The target is the outer membrane protein beta-barrel domain-containing protein from Ferrimonas.

Target sequence: MKRILMLLGLLSLPLSAQAAHGVAVGYQVGTESAVAIGVGRWDLSVGTERFVVNVDRRFHTKEFPALYFGLGGQVSEDSNAPVGLRTKVGLSARADMVELFGEVVPNVTFGDAGDVDVDYALGLRIWF

Starting binder sequence: NEEKEELELEMEFVEFLMSPEFDEFMQKQAQDTVRRIRNSDDDDESEEEKEKKVKKFIKNFKAYMAILKVILKEFKKEIEEELEELQ

Folding the sequences together gives this model.
């Protein structure tokens, strides 16, 4: 119970914290095309060709700030693989409000069509 | 303050993901997926093709869990550094 409540609480943190830390909207392409949303340290994406939502916590290294890692989850309309776990490694460059990023996303999905795969994305976001 | 509380919640989350309980949960999900692949009624797949999928999934799942552990260690390190800066 406590751990489930903490997981739900952690998933809600980006919305409340983001009022203080900035919001981004953009687009990404690669394995799938998606609207790319940034809320503080969180990356959200919503697929444009099918219903799929990804939520990842991004963290940048102090030694090389362009490099980031992330972990998160995926839910989709595919009843044969509706949920998955994501990890990612990427590079981000930001000039003023414009961010360009590229990432690789090892992931596991579960179900009748469960699989382990490596996705990739290249995108651009505008920060407000 | 709120920033410290957020980081402490993230640390508890990372520690849960590194726990034996989460490992067991992930193993159960992987076993269920293996069972579903073997029991698939897809007419286009032979038993040999299903077993190739199962072996590939098991191999790749083990590799994925290793990747997850590396990412979790890096995330934990980052949280610890941010907590130290708040002292």
């Amino acid at each position: 119970m406590k751990r489930i409540l903490m997981l739900l609480g952690l998933l809600s943190l980006p919305l409340s914290a983001q009022a203080a830390h900035g919001v981004a909207v953009g687009y990404q392409v690669g394995t799938e095309s998606a609207v790319a949303i940034g809320v503080g340290r969180w990356d959200l994406s919503v697929g444009t060709e099918r219903f799929v939502v990804n939520v990842d916590r991004r963290f940048h290294t102090k030694e090389f700030p362009a490099l980031y890692f992330g972990l998160g989850g995926q839910v989709s309309e595919d009843s044969n693989a509706p949920v998955g776990l994501r990890t990612k490694v990427g590079l981000s460059a930001r000039a003023d409000m414009v961010e360009l990023f590229g990432e690789v996303v090892p992931n596991v999905t579960f179900g009748d069509a469960g699989d382990v795969d490596v996705d990739y994305a290249l995108g651009l976001r505008i920060w407000f | 303050n709120e920033e410290k509380e957020e980081l402490e919640l993230e640390m508890e989350f990372v520690e849960f993901l590194m726990s034996p309980e989460f490992d067991e949960f992930m193993q159960k999900q992987a076993q269920d997926t293996v069972r579903r692949i073997r029991n698939s009624d897809d007419d286009d797949e032979s038993e040999e093709e299903k077993e190739k999928k199962v072996k590939k999934f098991i191999k790749n799942f083990k590799a994925y869990m290793a990747i997850l552990k590396v990412i979790l260690k890096e995330f934990k390190k980052e949280i610890e550094e941010e907590l130290e800066e708040l002292q």

All structures and effects on binding described here come from computation, and none has been tested by experiment.

## Variant 1: positions 10, 71 and 81

What happens when the starting binder receives E10S, I71G and E81R?

Predicted binding is reduced, and the start remains the running best. In the binder's first helix, Ser10 offers only a hydrogen bond to target Arg57, where glutamate formed a salt bridge. In the third helix, Gly71 gives up isoleucine's contacts with target Phe59, Phe69 and Thr87, while Arg81 finds no lasting partner. The binder also shifts. Lost charge pairing and lost nonpolar surface are both plausible causes.

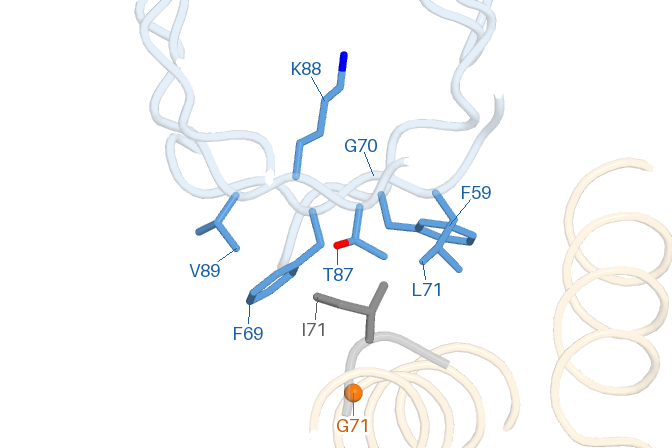
I71G near target Phe59, Phe69 and Thr87, with the old side chain gray, the new one orange and target residues blue. Only one of the repeated predictions is pictured each time, with dashes for its possible hydrogen bonds; the text goes by what most predictions agree on, which may be fewer bonds.

## Variant 2: position 64

How does Y64F, in the third helix, compare with the start?

It is predicted to bind worse and is set aside. The binder's Tyr64 lies against target Leu85 and Pro106 through Val108, and hydrogen bonds to Thr87 and the backbone of Leu85 and Thr87. Phenylalanine keeps the ring contacts but loses those bonds, suggesting that the hydroxyl helps anchor the helix.

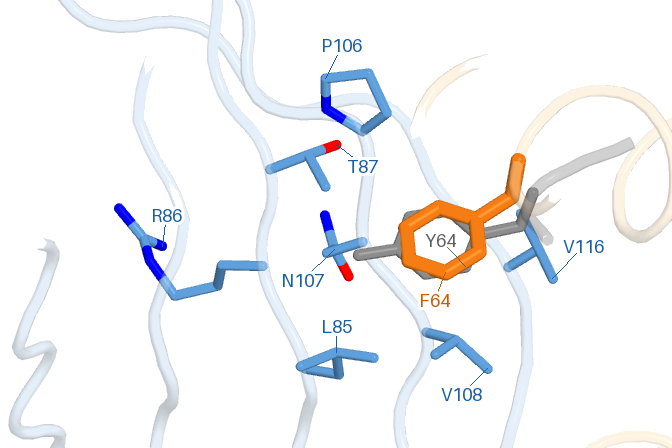
Y64F beside target Leu85, Thr87 and Pro106 through Val108.

## Variant 3: position 10

What does E10I do on its own?

This change is predicted to be harmful and is dropped. The binder's Ile10 rests against target Trp42 and Arg57 but cannot form glutamate's salt bridge. Although binder Glu6 picks up the pairing with Arg57, an acid at position 10 seems to suit this site better.

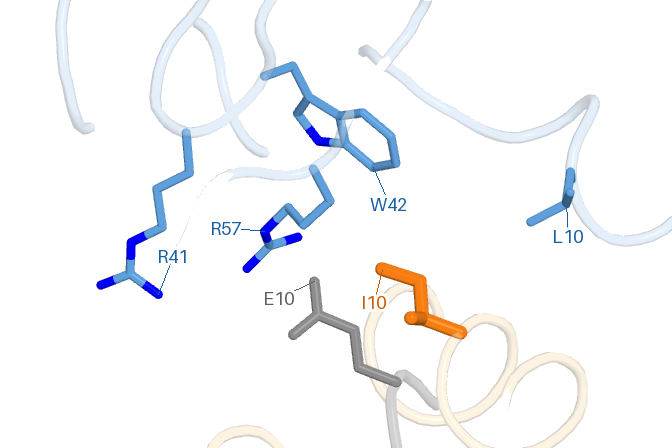
E10I next to target Trp42 and Arg57.

## Variant 4: positions 13, 36 and 57

How do F13L, R36K and F57V fare together?

Predicted binding is essentially unchanged, so the start stays. The binder's Leu13 keeps target Leu10 but loses Leu7. In the second helix, Lys36 preserves arginine's salt bridge to target Asp112. In the third, Val57 abandons phenylalanine's contacts with target Val108 and Gly114 through Val116. New contacts elsewhere, including binder Leu17 with target Leu71, may compensate.

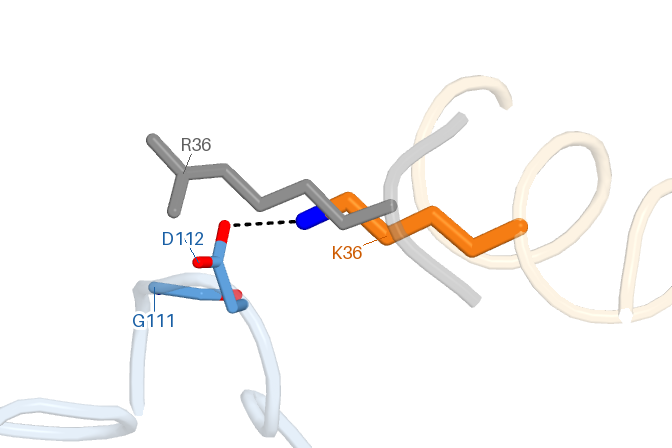
R36K near target Gly111 and Asp112.

## Variant 5: position 13

What follows from F13P in the first helix?

The variant is expected to be a much weaker binder and is discarded. The binder's Phe13 touched target Leu7 and Leu10, whereas proline holds neither, and the nearby salt bridge to target Arg57 disappears. Since leucine was tolerated here in combination, proline's tendency to disrupt helices is a likely cause.

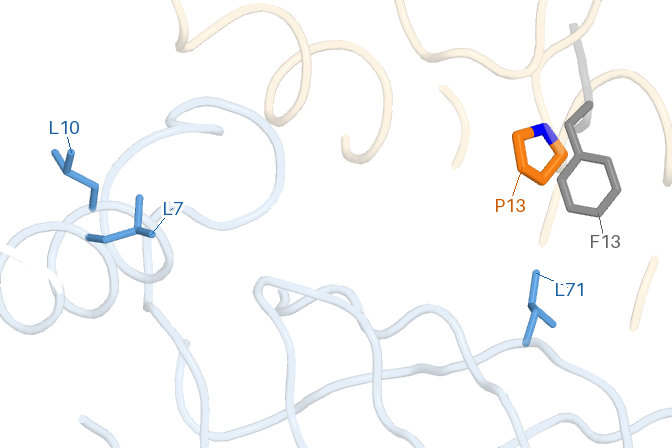
F13P with target Leu7, Leu10 and Leu71.

## Variant 6: position 74

What is the effect of shortening a third-helix acid with E74D?

Predicted binding is greatly reduced, and the start stands. Both side chains merely graze target Phe59, and the only interaction lost is the hydrogen bond from binder Tyr64 to target Thr87. The contacts hardly explain so large a drop, though aspartate's poorer fit in helices may contribute.

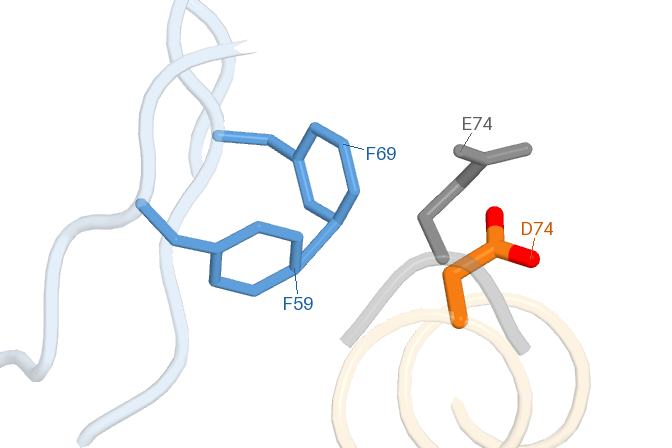
E74D near target Phe59 and Phe69.

## Variant 7: position 72

How does the binder respond to L72A, also in the third helix?

Predicted binding is greatly improved, and this variant becomes the running best. Leucine and alanine alike only brush target Leu71. Binder Tyr64 and Leu68 now lie against target Thr87, although Tyr64 loses its bond to that side chain. The smaller residue may let the helix settle more closely, but direct contacts do not explain the gain.

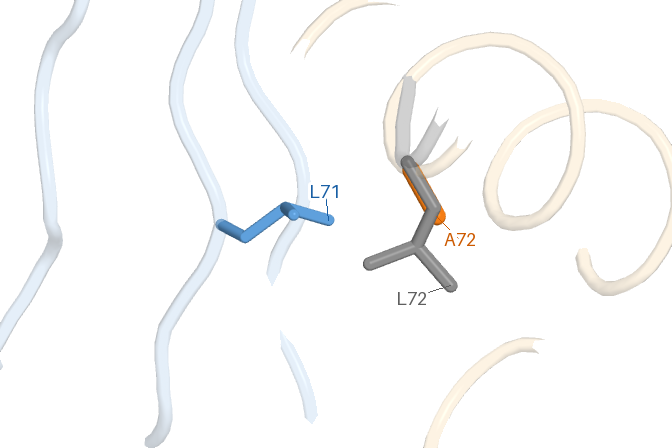
L72A beside target Leu71.

## Variant 8: position 64

What does Y64F do with L72A in place?

It is inferior by the score and is not kept. Here the binder's Tyr64 hydrogen bonds to the backbone of target Leu85, Arg86 and Thr87. Phenylalanine occupies the same patch without these bonds, again pointing to the hydroxyl.

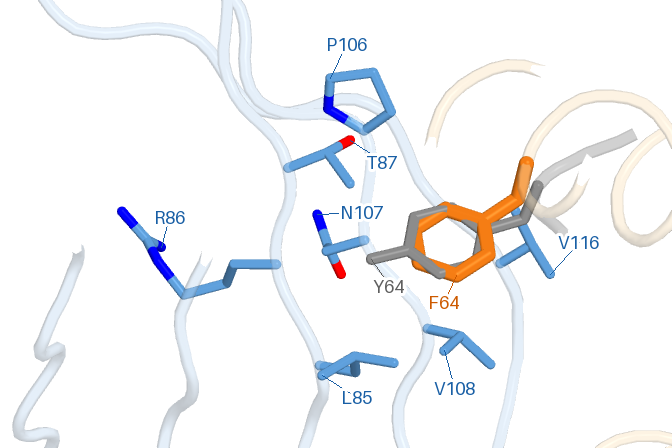
Y64F by target Leu85 through Thr87 and Pro106 through Val108.

## Variant 9: position 74

How does E74L compare with the running best?

The change is predicted to be harmless, but is not adopted. The binder's Glu74 now leans on target Phe59, and leucine reaches Phe69 as well, to no evident benefit. The charge therefore seems dispensable. Leucine and glutamate both favor helices more than aspartate does, which could account for the pattern here.

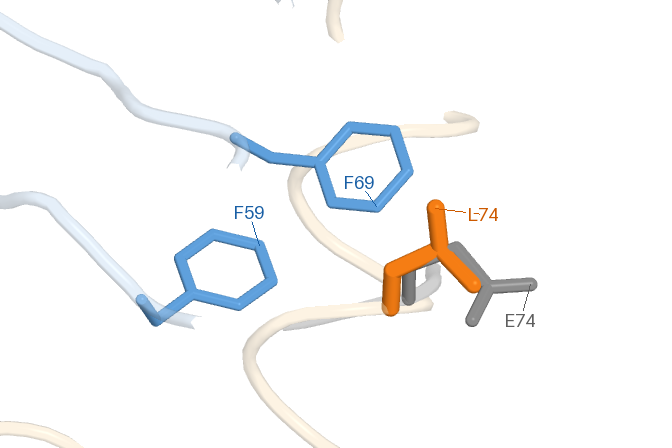
E74L against target Phe59 and Phe69.

## Variant 10: position 78

What comes of removing a third-helix charge with E78Q?

Predicted binding is unchanged, as is the running best. The binder's Gln78 meets target Phe59 just as glutamate did, so this contact probably relies on the side chain's shape more than its charge.

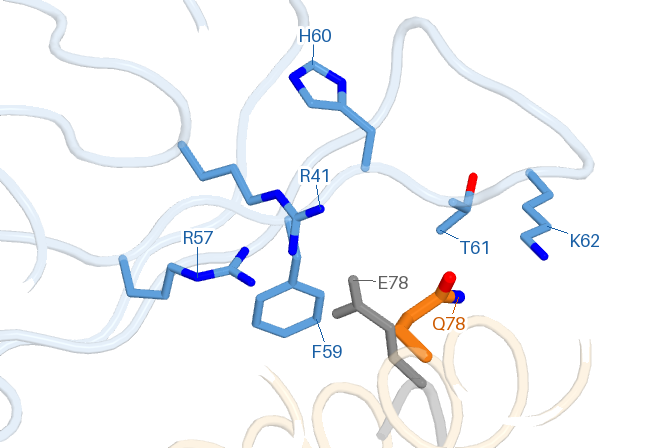
E78Q near target Arg57, Phe59 and Lys62.

## Variant 11: positions 74, 80 and 84

What if E74L is combined with E80Q and E84A?

The variant is predicted to bind about equally well and is not carried forward. The binder's Leu74 again touches target Phe59 and Phe69. Positions 80 and 84, further along the same helix, have no lasting target partner before or after, which may be why their charges can go.

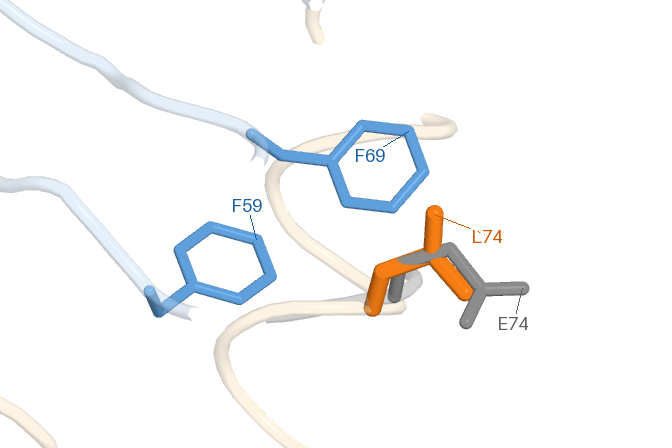
E74L alongside target Phe59 and Phe69.

## Variant 12: positions 35, 64 and 82

How does the running best take R35E, Y64F and E82D?

A weaker binder is expected, so all three are dropped. Binder position 35, in the second helix, stays clear of the target, and Asp82 retains glutamate's salt bridge with target Arg41. Phe64 loses tyrosine's backbone hydrogen bonds. Its earlier results make it the likeliest cause, though the other changes may contribute.

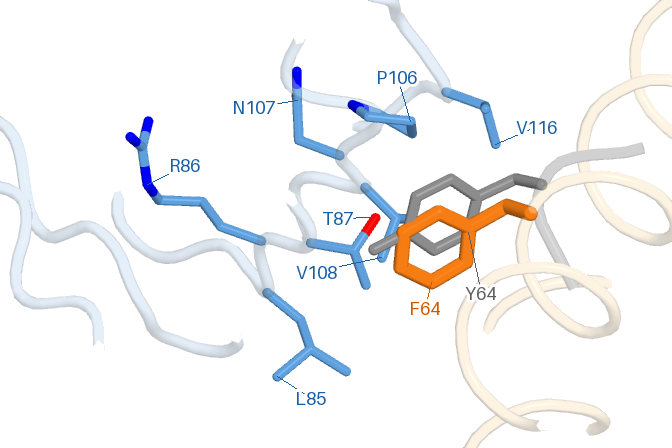
Y64F amid target Leu85, Arg86, Thr87 and Val108.

## Variant 13: positions 68, 75 and 81

What results from L68F, F75M and E81T in the third helix?

Together they leave predicted binding about level, and the running best holds. The binder's Phe68 adds target Leu71 to leucine's partners, Leu85 and Thr87. Met75 covers target Arg57, Phe59 and Leu71 as phenylalanine did. Thr81 touches target Lys62 but forfeits glutamate's salt bridge. Gains and losses may cancel, or each may be small.

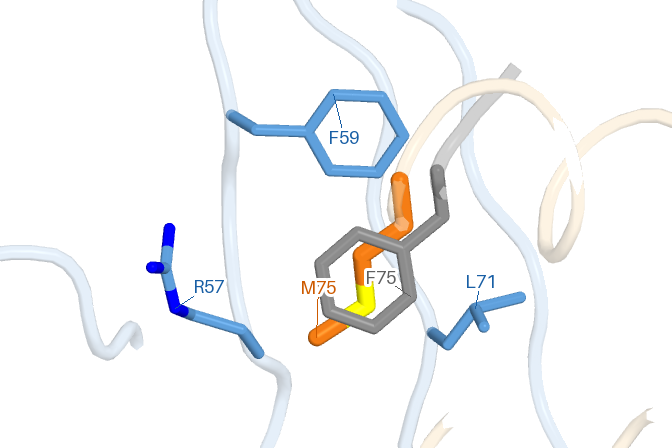
F75M against target Arg57, Phe59 and Leu71.

## Variant 14: positions 10, 18 and 68

What do E10D, M18Q and L68H do as a set?

The variant is predicted to bind better and becomes the running best, adding these changes to L72A. The binder's Asp10 keeps the salt bridge to target Arg57, and position 18 remains off the interface. His68 trades target Leu85 for Leu71 while keeping Thr87.

In the first helix, binder Phe13 gains target Trp42 and binder Leu17 gains target Leu71. Binder Tyr64, meanwhile, retains its backbone bond only to target Arg86. The shorter acid may draw the first helix closer, but no single change can be credited.

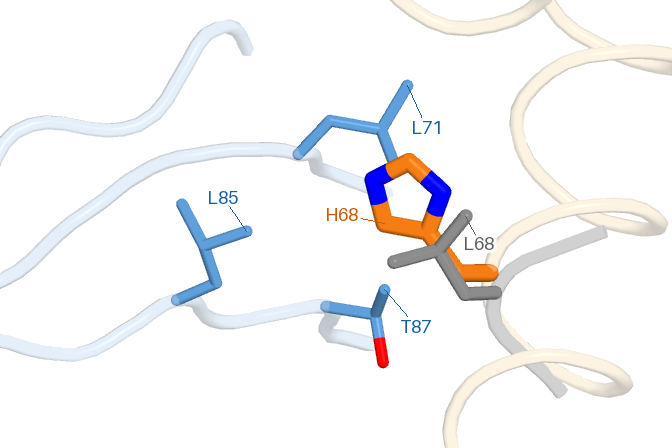
L68H among target Leu71, Leu85 and Thr87.

## Variant 15: position 75

What does a larger ring, F75W, do?

It is predicted to be harmless and is not retained. The binder's Trp75 meets the same target residues as phenylalanine, namely Arg57, Phe59 and Leu71, while binder Leu17 loses target Leu71. The site appears to accept various bulky nonpolar groups without rewarding extra size.

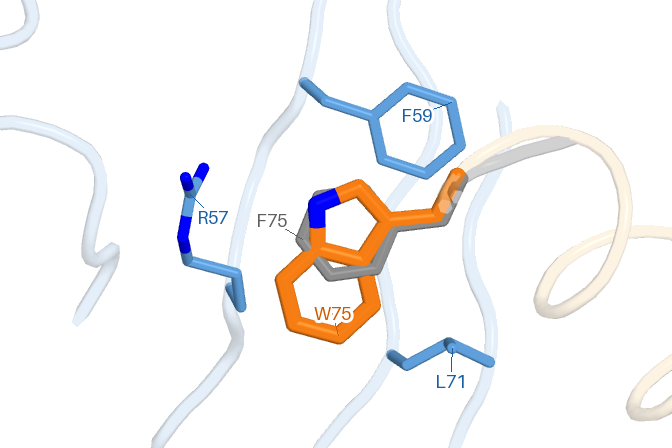
F75W beside target Arg57, Phe59 and Leu71.

## Variant 16: positions 29, 64 and 75

How do Q29A, Y64F and F75W perform together?

Predicted binding is about the same, and the running best stays. In the binder's second helix, Ala29 touches target Phe110 as glutamine did. Trp75 loses target Leu71, and Phe64 keeps the ring contacts but not the bond to target Arg86. The hydroxyl may matter less now that its bonding is already diminished, or the accompanying changes may mask its loss.

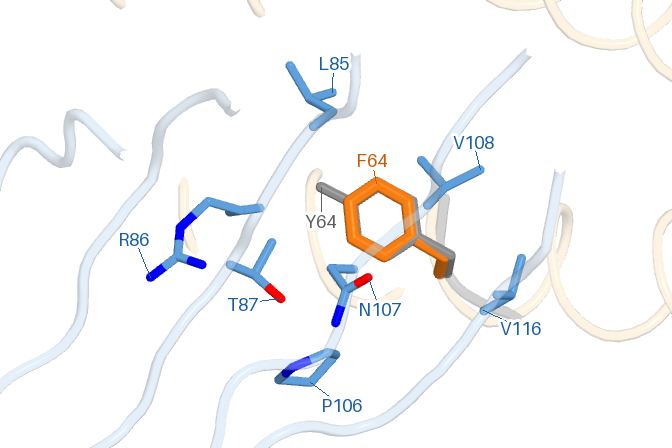
Y64F with target Leu85 through Thr87 and Pro106 through Val108.

## Variant 17: position 85

What happens with E85D, near the binder's C-terminus?

Predicted binding is unchanged, and the change is not taken up. The binder's Asp85 pairs with target Lys62 as glutamate did, so either length of acid apparently serves.

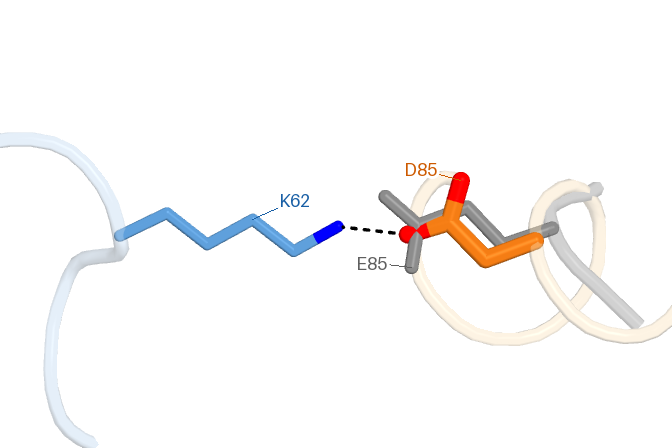
E85D next to target Lys62.

## Variant 18: positions 9, 57 and 60

What is the result of L9A, F57L and N60P?

The variant is far inferior by the score and is rejected. Binder position 9 only skims the target either way. Leu57 scarcely reaches target Asp115 and Val116, and loses phenylalanine's contacts with Val108 and Gly114. Pro60 touches target Val116 as asparagine did, but may distort the third helix. Because valine at 57 was tolerated in another combination, proline is the stronger suspect, though it is not tested alone.

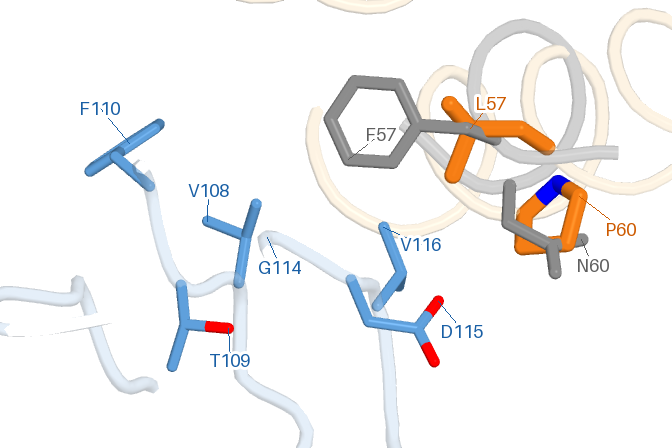
F57L and N60P near target Val108 and Gly114 through Val116.

## What the target wants

The best design overall is variant 14, carrying E10D, M18Q, L68H and L72A. It is predicted to bind far better than the start, with a confidently modeled interface.

Final binder sequence: NEEKEELELDMEFVEFLQSPEFDEFMQKQAQDTVRRIRNSDDDDESEEEKEKKVKKFIKNFKAYMAIHKVIAKEFKKEIEEELEELQ

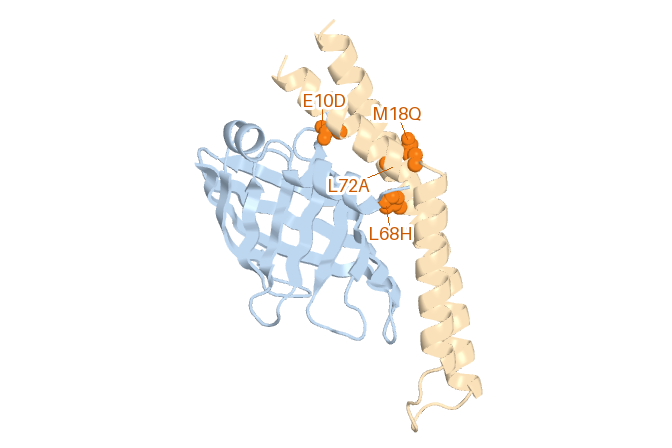
The final complex, with the target pale blue, the binder pale orange and side chains that differ from the start as orange spheres.

The predictions favor a binder whose third helix lays large side chains across the target's strands. Binder position 64 needs a ring against target Leu85 through Thr87 and Pro106 through Val108, with tyrosine the safest choice. Around target Phe59 and Leu71, the models support binder Ile71, a bulky nonpolar residue at 75 and a small alanine at 72. Histidine at 68 fits, though its own contribution is unknown.

The first helix is favored with an acid at 10 facing target Arg57 and a sizable nonpolar residue at 13. In the second, binder Met26 and Gln29 cover target Phe110, and a basic residue at 36 pairs with target Asp112. Either acid at binder position 85 can meet target Lys62, while the charges at 74, 78, 80 and 84 appear optional.

The predictions argue against proline at 13, aspartate at 74 and removing the acid at 10. Glycine at 71 and proline at 60 also look risky, although each appears only alongside other changes.